Biochemist: The target is a peptidase S24/S26A/S26B/S26C domain-containing protein from Pseudomonadota.

Target sequence: MIDEGIYDGDIVVISKTNLAETGDIVVALIDENEVTLKKFRSFKNSIALEPSNKNFKTRIFGKDRVTIQGKLVGLIRKF

Starting binder: DREYQLIAIQGGKIVGPVEIKKDEDDDDEFIKKFARVVEIMFELLELIREYRNSTGEERKKIAEKIRKAYEELRKLGNVEIMAFIYAQ

Predicted complex (target, then binder):
Amino acid sequence: MIDEGIYDGDIVVISKTNLAETGDIVVALIDENEVTLKKFRSFKNSIALEPSNKNFKTRIFGKDRVTIQGKLVGLIRKF
Amino acid sequence: DREYQLIAIQGGKIVGPVEIKKDEDDDDEFIKKFARVVEIMFELLELIREYRNSTGEERKKIAEKIRKAYEELRKLGNVEIMAFIYAQ
Repeated sequence: MIDEGIYDGDIVVISKTNLAETGDIVVALIDENEVTLKKFRSFKNSIALEPSNKNFKTRIFGKDRVTIQGKLVGLIRKF
Repeated sequence: DREYQLIAIQGGKIVGPVEIKKDEDDDDEFIKKFARVVEIMFELLELIREYRNSTGEERKKIAEKIRKAYEELRKLGNVEIMAFIYAQ
């Protein structure tokens, strides 16, 4: 998230949608139990959820394991 | 009508989501509600930090402030706070 300019303590604004395009930052539900905020990339048979921090690895899932719950449309930061 | 979720992340933990709906005909009320929710969420982030660094009687006082802040959020028409906030 740091590489995308999202820092600890920020409020992210999510527009609820099940539609995402490669490059969107999304809220994704994995295996009906894990919620994560990651950069979305779609392939023919799979979905990659990329961390914004280069120190972590991209996770790849079959499309049936991932539900898109919304996409990032705004950021609120207190100074 | 659009639905938005506000989510804060602090110390690897999620605060929220707080769901806000925008009615097509009421931009002024939405802006006021949105602004107030944001204020309360930032207050909650600070209260949660203080709670983690407190013990005993001080911790109980902070917990009560946190409870009141969540009650205020529910009054703003954000009726559907998602269940995973509770499960943390």

Structural biologist: Every structure and outcome here is a computer prediction, with no laboratory measurement behind it.

Biochemist: In the first round, what happens to predicted affinity when F84E is introduced into the binder?

Structural biologist: It holds steady. Position 84 sits in the binder's C-terminal tail, and neither phenylalanine nor glutamate keeps a lasting hold on the target, which probably explains the tolerance. The starting design remains the current lead.

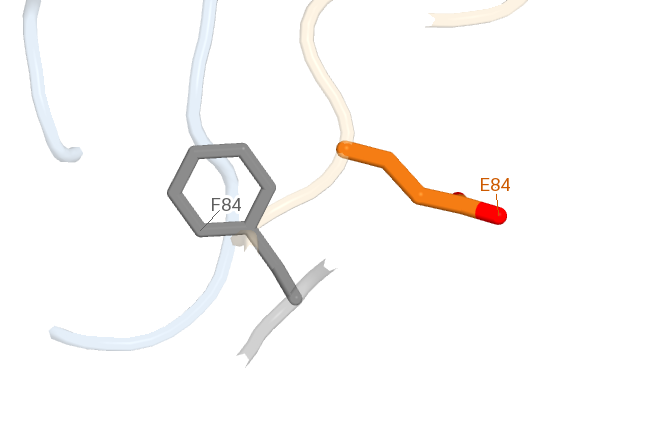
F84E, with the old binder overlaid on the new pose: old side chain gray, new one orange, and target residues blue, though none is near enough to appear here. Only one of the repeated predictions is pictured each time, with dashes for its possible hydrogen bonds; the text follows the consensus of the predictions, so the two can differ.

Biochemist: Would the Y4R variant be expected to bind less well than the current lead?

Structural biologist: Yes, far less well, so it is dropped. Y4, on the binder's first strand, rests against the target's V13, S15 and V73. With arginine, the binder cannot be placed reliably. A flexible, charged side chain is probably a poor substitute for a ring on this largely nonpolar patch.

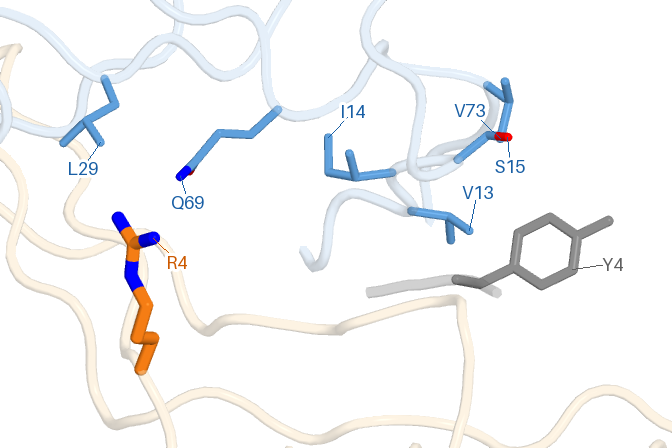
Y4R overlaid on the earlier pose, with target V13, I14, S15, L29, Q69 and V73.

Biochemist: Is predicted binding better after E3D+Y4L+I7L+G11R, or not?

Structural biologist: It's worse, and the lead stands. In the lead, the binder's E3 and I7 form backbone hydrogen bonds with target K16 and V12, Y4 covers its patch, and loop residue G11 bonds through its backbone to target D8. The variant's position is too uncertain to show what survives, and no single replacement can be blamed.

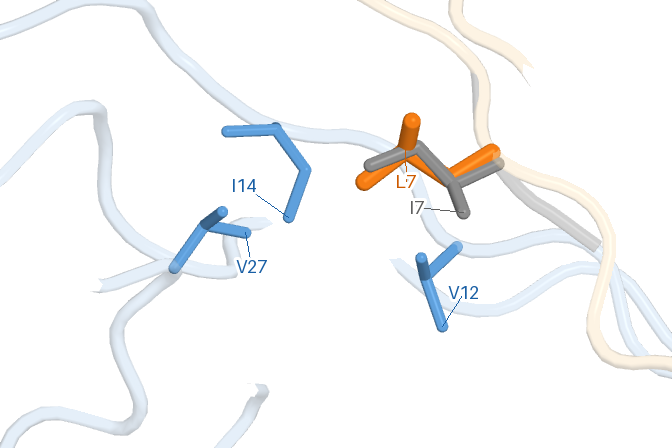
I7L, with target V12, I14 and V27.

Biochemist: What does Q5L do to predicted affinity?

Structural biologist: Affinity rises, and this becomes the current lead. Like glutamine, leucine on this first strand pairs its backbone with target I14 and touches target K16, but it also leans its side chain against I14. The likely benefit is extra nonpolar contact on top of the existing strand pairing.

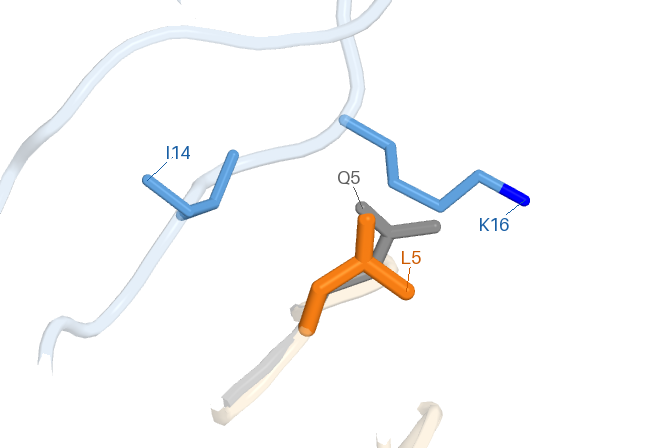
Q5L, with target I14 and K16.

Biochemist: Would Y4L+A8G+F34R+F84L be predicted to bind less well than that lead?

Structural biologist: Yes, much less well, and we discard it. In the lead, Y4 meets target S15, A8 meets target I11, F34 reaches from the first helix to target V13 and I76, and F84 now touches target N33. The variant has no dependable docking position. Stripping nonpolar surface and putting a charge beside V13 and I76 could both hurt, but their effects can't be separated.

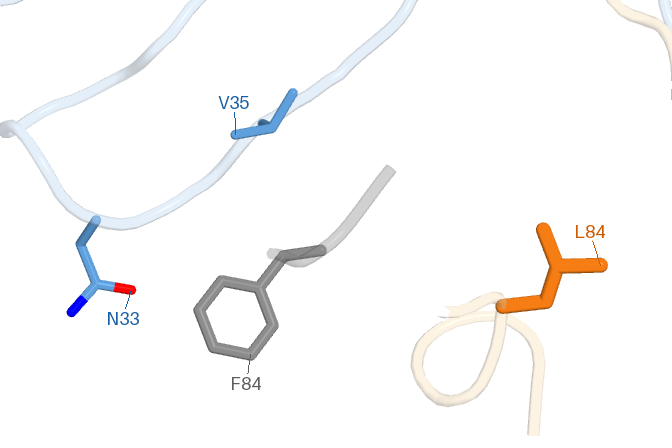
F84L overlaid on the earlier pose, with target N33 and V35.

Biochemist: Does E3K improve modelled binding, or not?

Structural biologist: It does, and it joins Q5L in the current lead. Lysine gives up glutamate's salt bridge to target K16 while keeping the backbone hydrogen bond and side-chain contact. Elsewhere, the binder's Y4 picks up target V73 and its L6 picks up target V13. The strand may sit more snugly, though it isn't clear why reversing the charge would cause that.

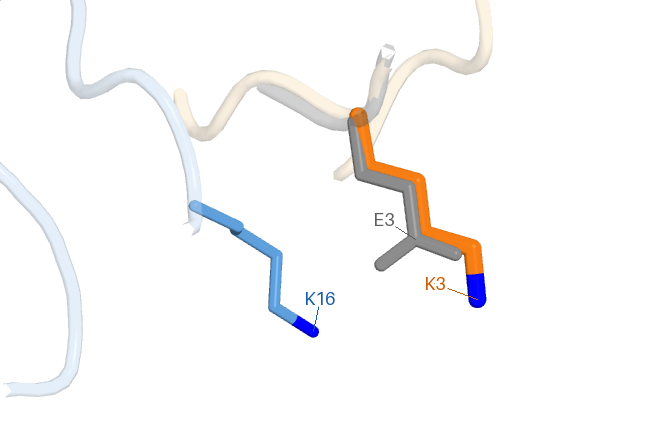
E3K, with target K16.

Biochemist: What happens to computed affinity with I66V?

Structural biologist: It stays about level, so we keep isoleucine. Position 66 is in the binder's second helix, and neither side chain engages the target. The contact between Y4 and target V73 disappears, apparently at little cost.

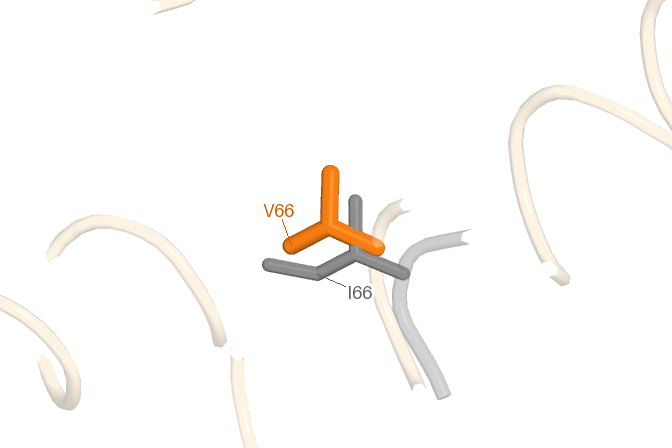
I66V, with no target residue near enough to show.

Biochemist: Would E19D be expected to weaken binding relative to the lead?

Structural biologist: Yes, greatly, and E19 stays. From the binder's second strand, glutamate both lies against target K16 and forms a salt bridge with it. Aspartate, a carbon shorter, keeps only the salt bridge. The binder's I9 gains a backbone bond to target D10, but Y4, L6 and A8 lose target V73, V13 and I11, respectively. Perhaps the shorter reach shifts the binder; charge alone doesn't seem enough.

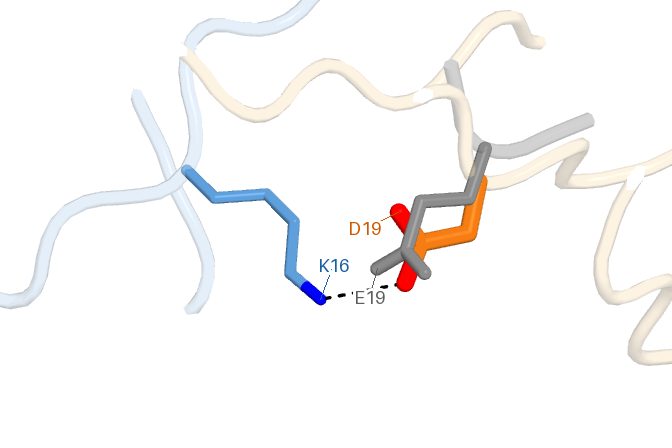
E19D, with target K16.

Biochemist: Is predicted binding better after A87Y?

Structural biologist: Not better; essentially unchanged, so the lead stays. In the binder's tail, alanine only grazes target M1, T36 and K38, and tyrosine finds no lasting partner. The binder's Y4 and L6 also lose target V73 and V13 with little consequence. Bulk that finds nothing to rest on seems to add nothing.

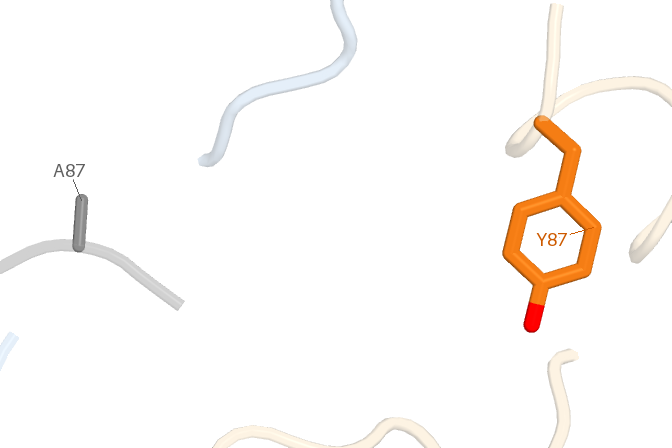
A87Y, with the old binder overlaid on the new pose and no target residue near enough to show.

Biochemist: How does predicted affinity respond to K3N+L5S+F42R+A87V?

Structural biologist: It falls sharply, and the set is rejected. In the lead, K3 and L5 pair with target K16 and I14, A87 is marginal, and F42 on the first helix spans target I11, I76, R77 and K78. The variant's placement is unreliable. Serine removes leucine's nonpolar bulk and arginine would face two positive target residues, so both are suspects, though neither is isolated.

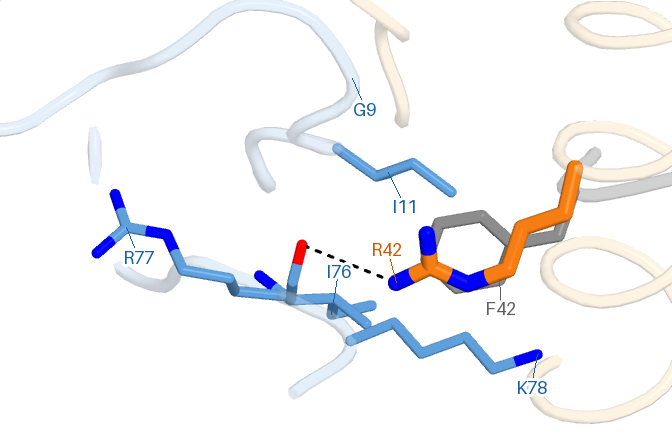
F42R, with target G9, I11, I76, R77 and K78.

Biochemist: Would the Y4I variant bind less well in the predictions?

Structural biologist: Yes, far less well, so tyrosine stays. It lies against target S15 and V73, whereas isoleucine merely brushes target V13, I14 and S15. A new contact between the binder's I7 and target V12 doesn't compensate. Since arginine also does badly, I infer that this site favors tyrosine's broad ring, and that being hydrophobic is insufficient.

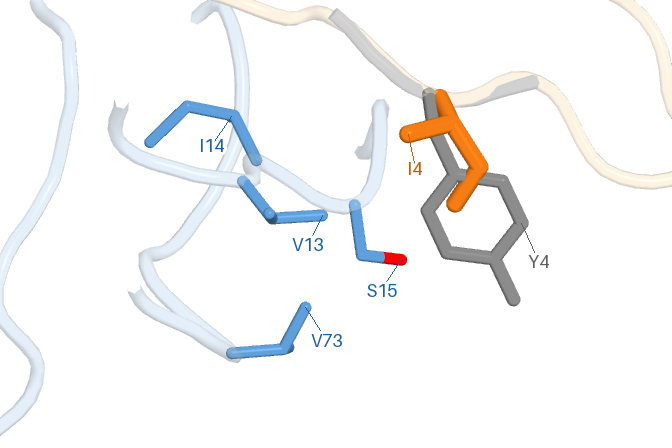
Y4I, with target V13, I14, S15 and V73.

Biochemist: Is modelled binding better with L6I+F42D+Y86V+Q88W, or not?

Structural biologist: It's worse, and none is kept. Position 6 goes from resting on target I11 and V13 to skimming I11 and V12. D42 makes a salt bridge with target K78 but gives up F42's contacts with I11, I76 and R77. Position 86 stays marginal, and W88 trades target F56 for target I6 and L37. The binder's A8 and M41 also lose target I11. Uncovering I11 may outweigh the gains, but we can't single out a replacement.

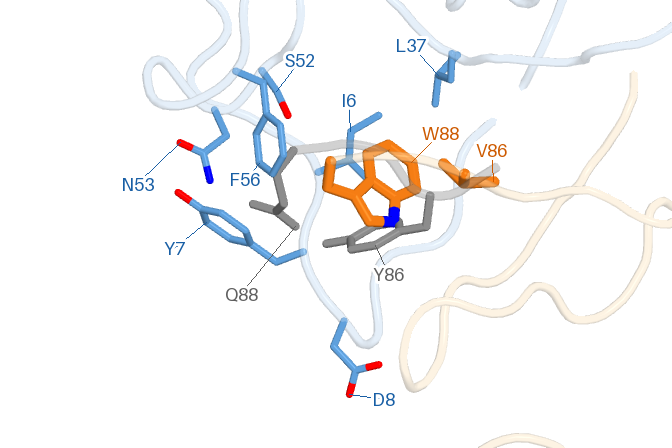
Q88W and Y86V, with target I6, Y7, D8, L37, S52, N53 and F56.

Biochemist: What happens to predicted affinity with D1S+I7L+K33R+A69L?

Structural biologist: It rises substantially, and all four enter the current lead. L7 keeps the backbone bond to target V12 and adds side-chain contact with V12 and V27. Position 1 at the N-terminus and helix positions 33 and 69 stay off the target before and after. The binder's Y4 and L6 lose target V73 and V13, but its tail settles in: F84 meets target L29, I85 bonds through its backbone to target N33, and Y86 meets target V35. I7L is a tempting explanation, but it is never tried alone and also appeared in a set that did worse.

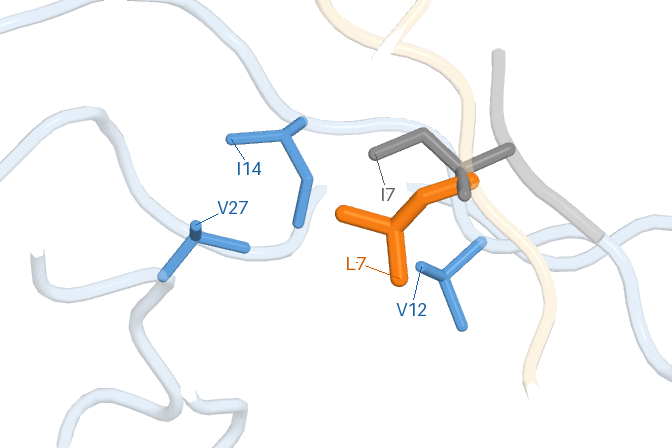
I7L, with target V12, I14 and V27.

Biochemist: Would G11R alone be expected to bind less well than this lead?

Structural biologist: Yes, less well, so glycine stays. Arginine keeps the backbone hydrogen bond to target D8 but forms no salt bridge with it. The binder's I14 gains target V35, while I85 loses its backbone bonds to target N33 and V35, and A87 loses target E34. Glycine may allow a loop shape that leaves the tail well seated.

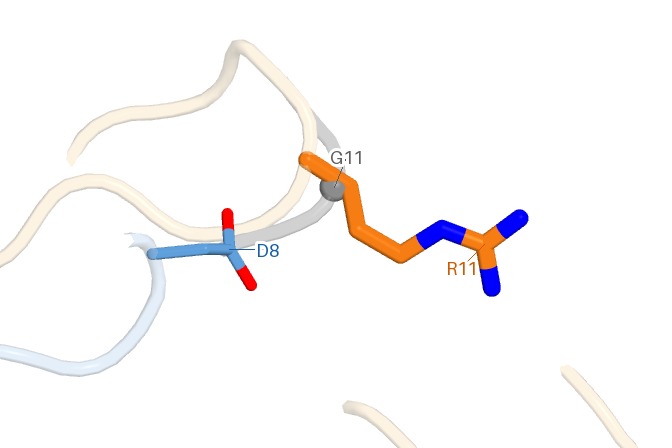
G11R, with target D8.

Biochemist: Does predicted binding improve after F34V?

Structural biologist: No, it's worse, and F34 is retained. Phenylalanine bridges from the helix to target V13 and I76, while valine holds neither, presumably because it is too short. The binder's Q88 also loses its backbone hydrogen bond to target K38.

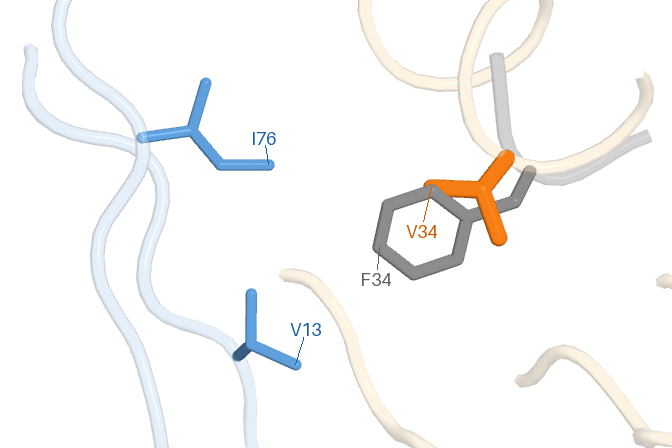
F34V, with target V13 and I76.

Biochemist: What does Y86E do to computed affinity?

Structural biologist: Affinity falls, and the lead is unchanged. Tyrosine lies across target V35 and T36, but glutamate only grazes V35. The binder's F84 loses target L29, and I85 and A87 lose backbone bonds to target N33 and V35, respectively. The ring probably helps hold the tail against this strand.

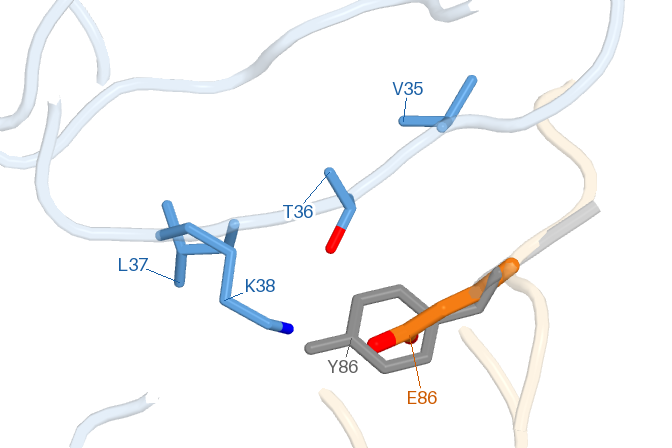
Y86E, with target V35, T36, L37 and K38.

Biochemist: Which design comes out best overall?

Structural biologist: The one carrying D1S+E3K+Q5L+I7L+K33R+A69L. It is predicted to bind far better than the start, with a confidently modelled interface.

Final binder: SRKYLLLAIQGGKIVGPVEIKKDEDDDDEFIKRFARVVEIMFELLELIREYRNSTGEERKKIAEKIRKLYEELRKLGNVEIMAFIYAQ

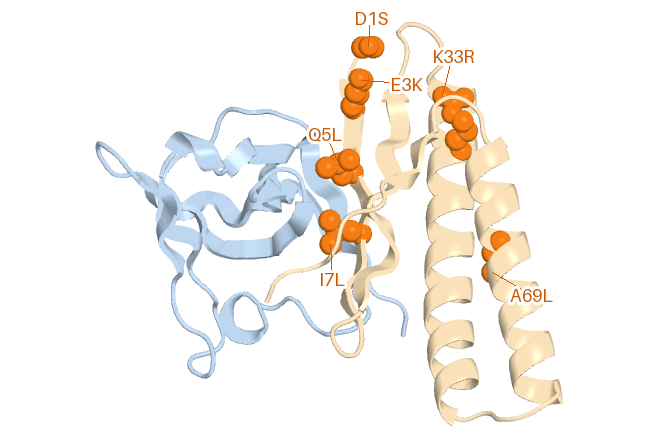
The final complex, with the target pale blue, the binder pale orange and side chains that differ from the start as orange spheres.

Biochemist: So what does this target want from a binder?

Structural biologist: The predictions favor a strand whose positions 3, 5, 7 and 9 pair through the backbone with target K16, I14, V12 and G9. Along it, they prefer lysine over glutamate at 3, tyrosine at 4 and leucine at 5. Leucine at 7 fits against target V12 and V27, though its own contribution is unresolved. Glycine suits the loop at 11, and glutamate at 19 suits target K16.

They also favor nonpolar cover over target I11, V13 and I76, supplied by the binder's L6, A8, F34, V38, M41 and F42. The tail adds backbone pairing with target N33 and V35, apparently steadied by Y86.

What they disfavor is trading the rings at 4, 34 or 86 for the smaller or charged side chains tried, shortening E19, or putting arginine at 11. Charge at 42 also looks risky, though it appears only in combinations. Across these rounds, keeping or adding a salt bridge does not rescue predicted binding when nonpolar contact is lost.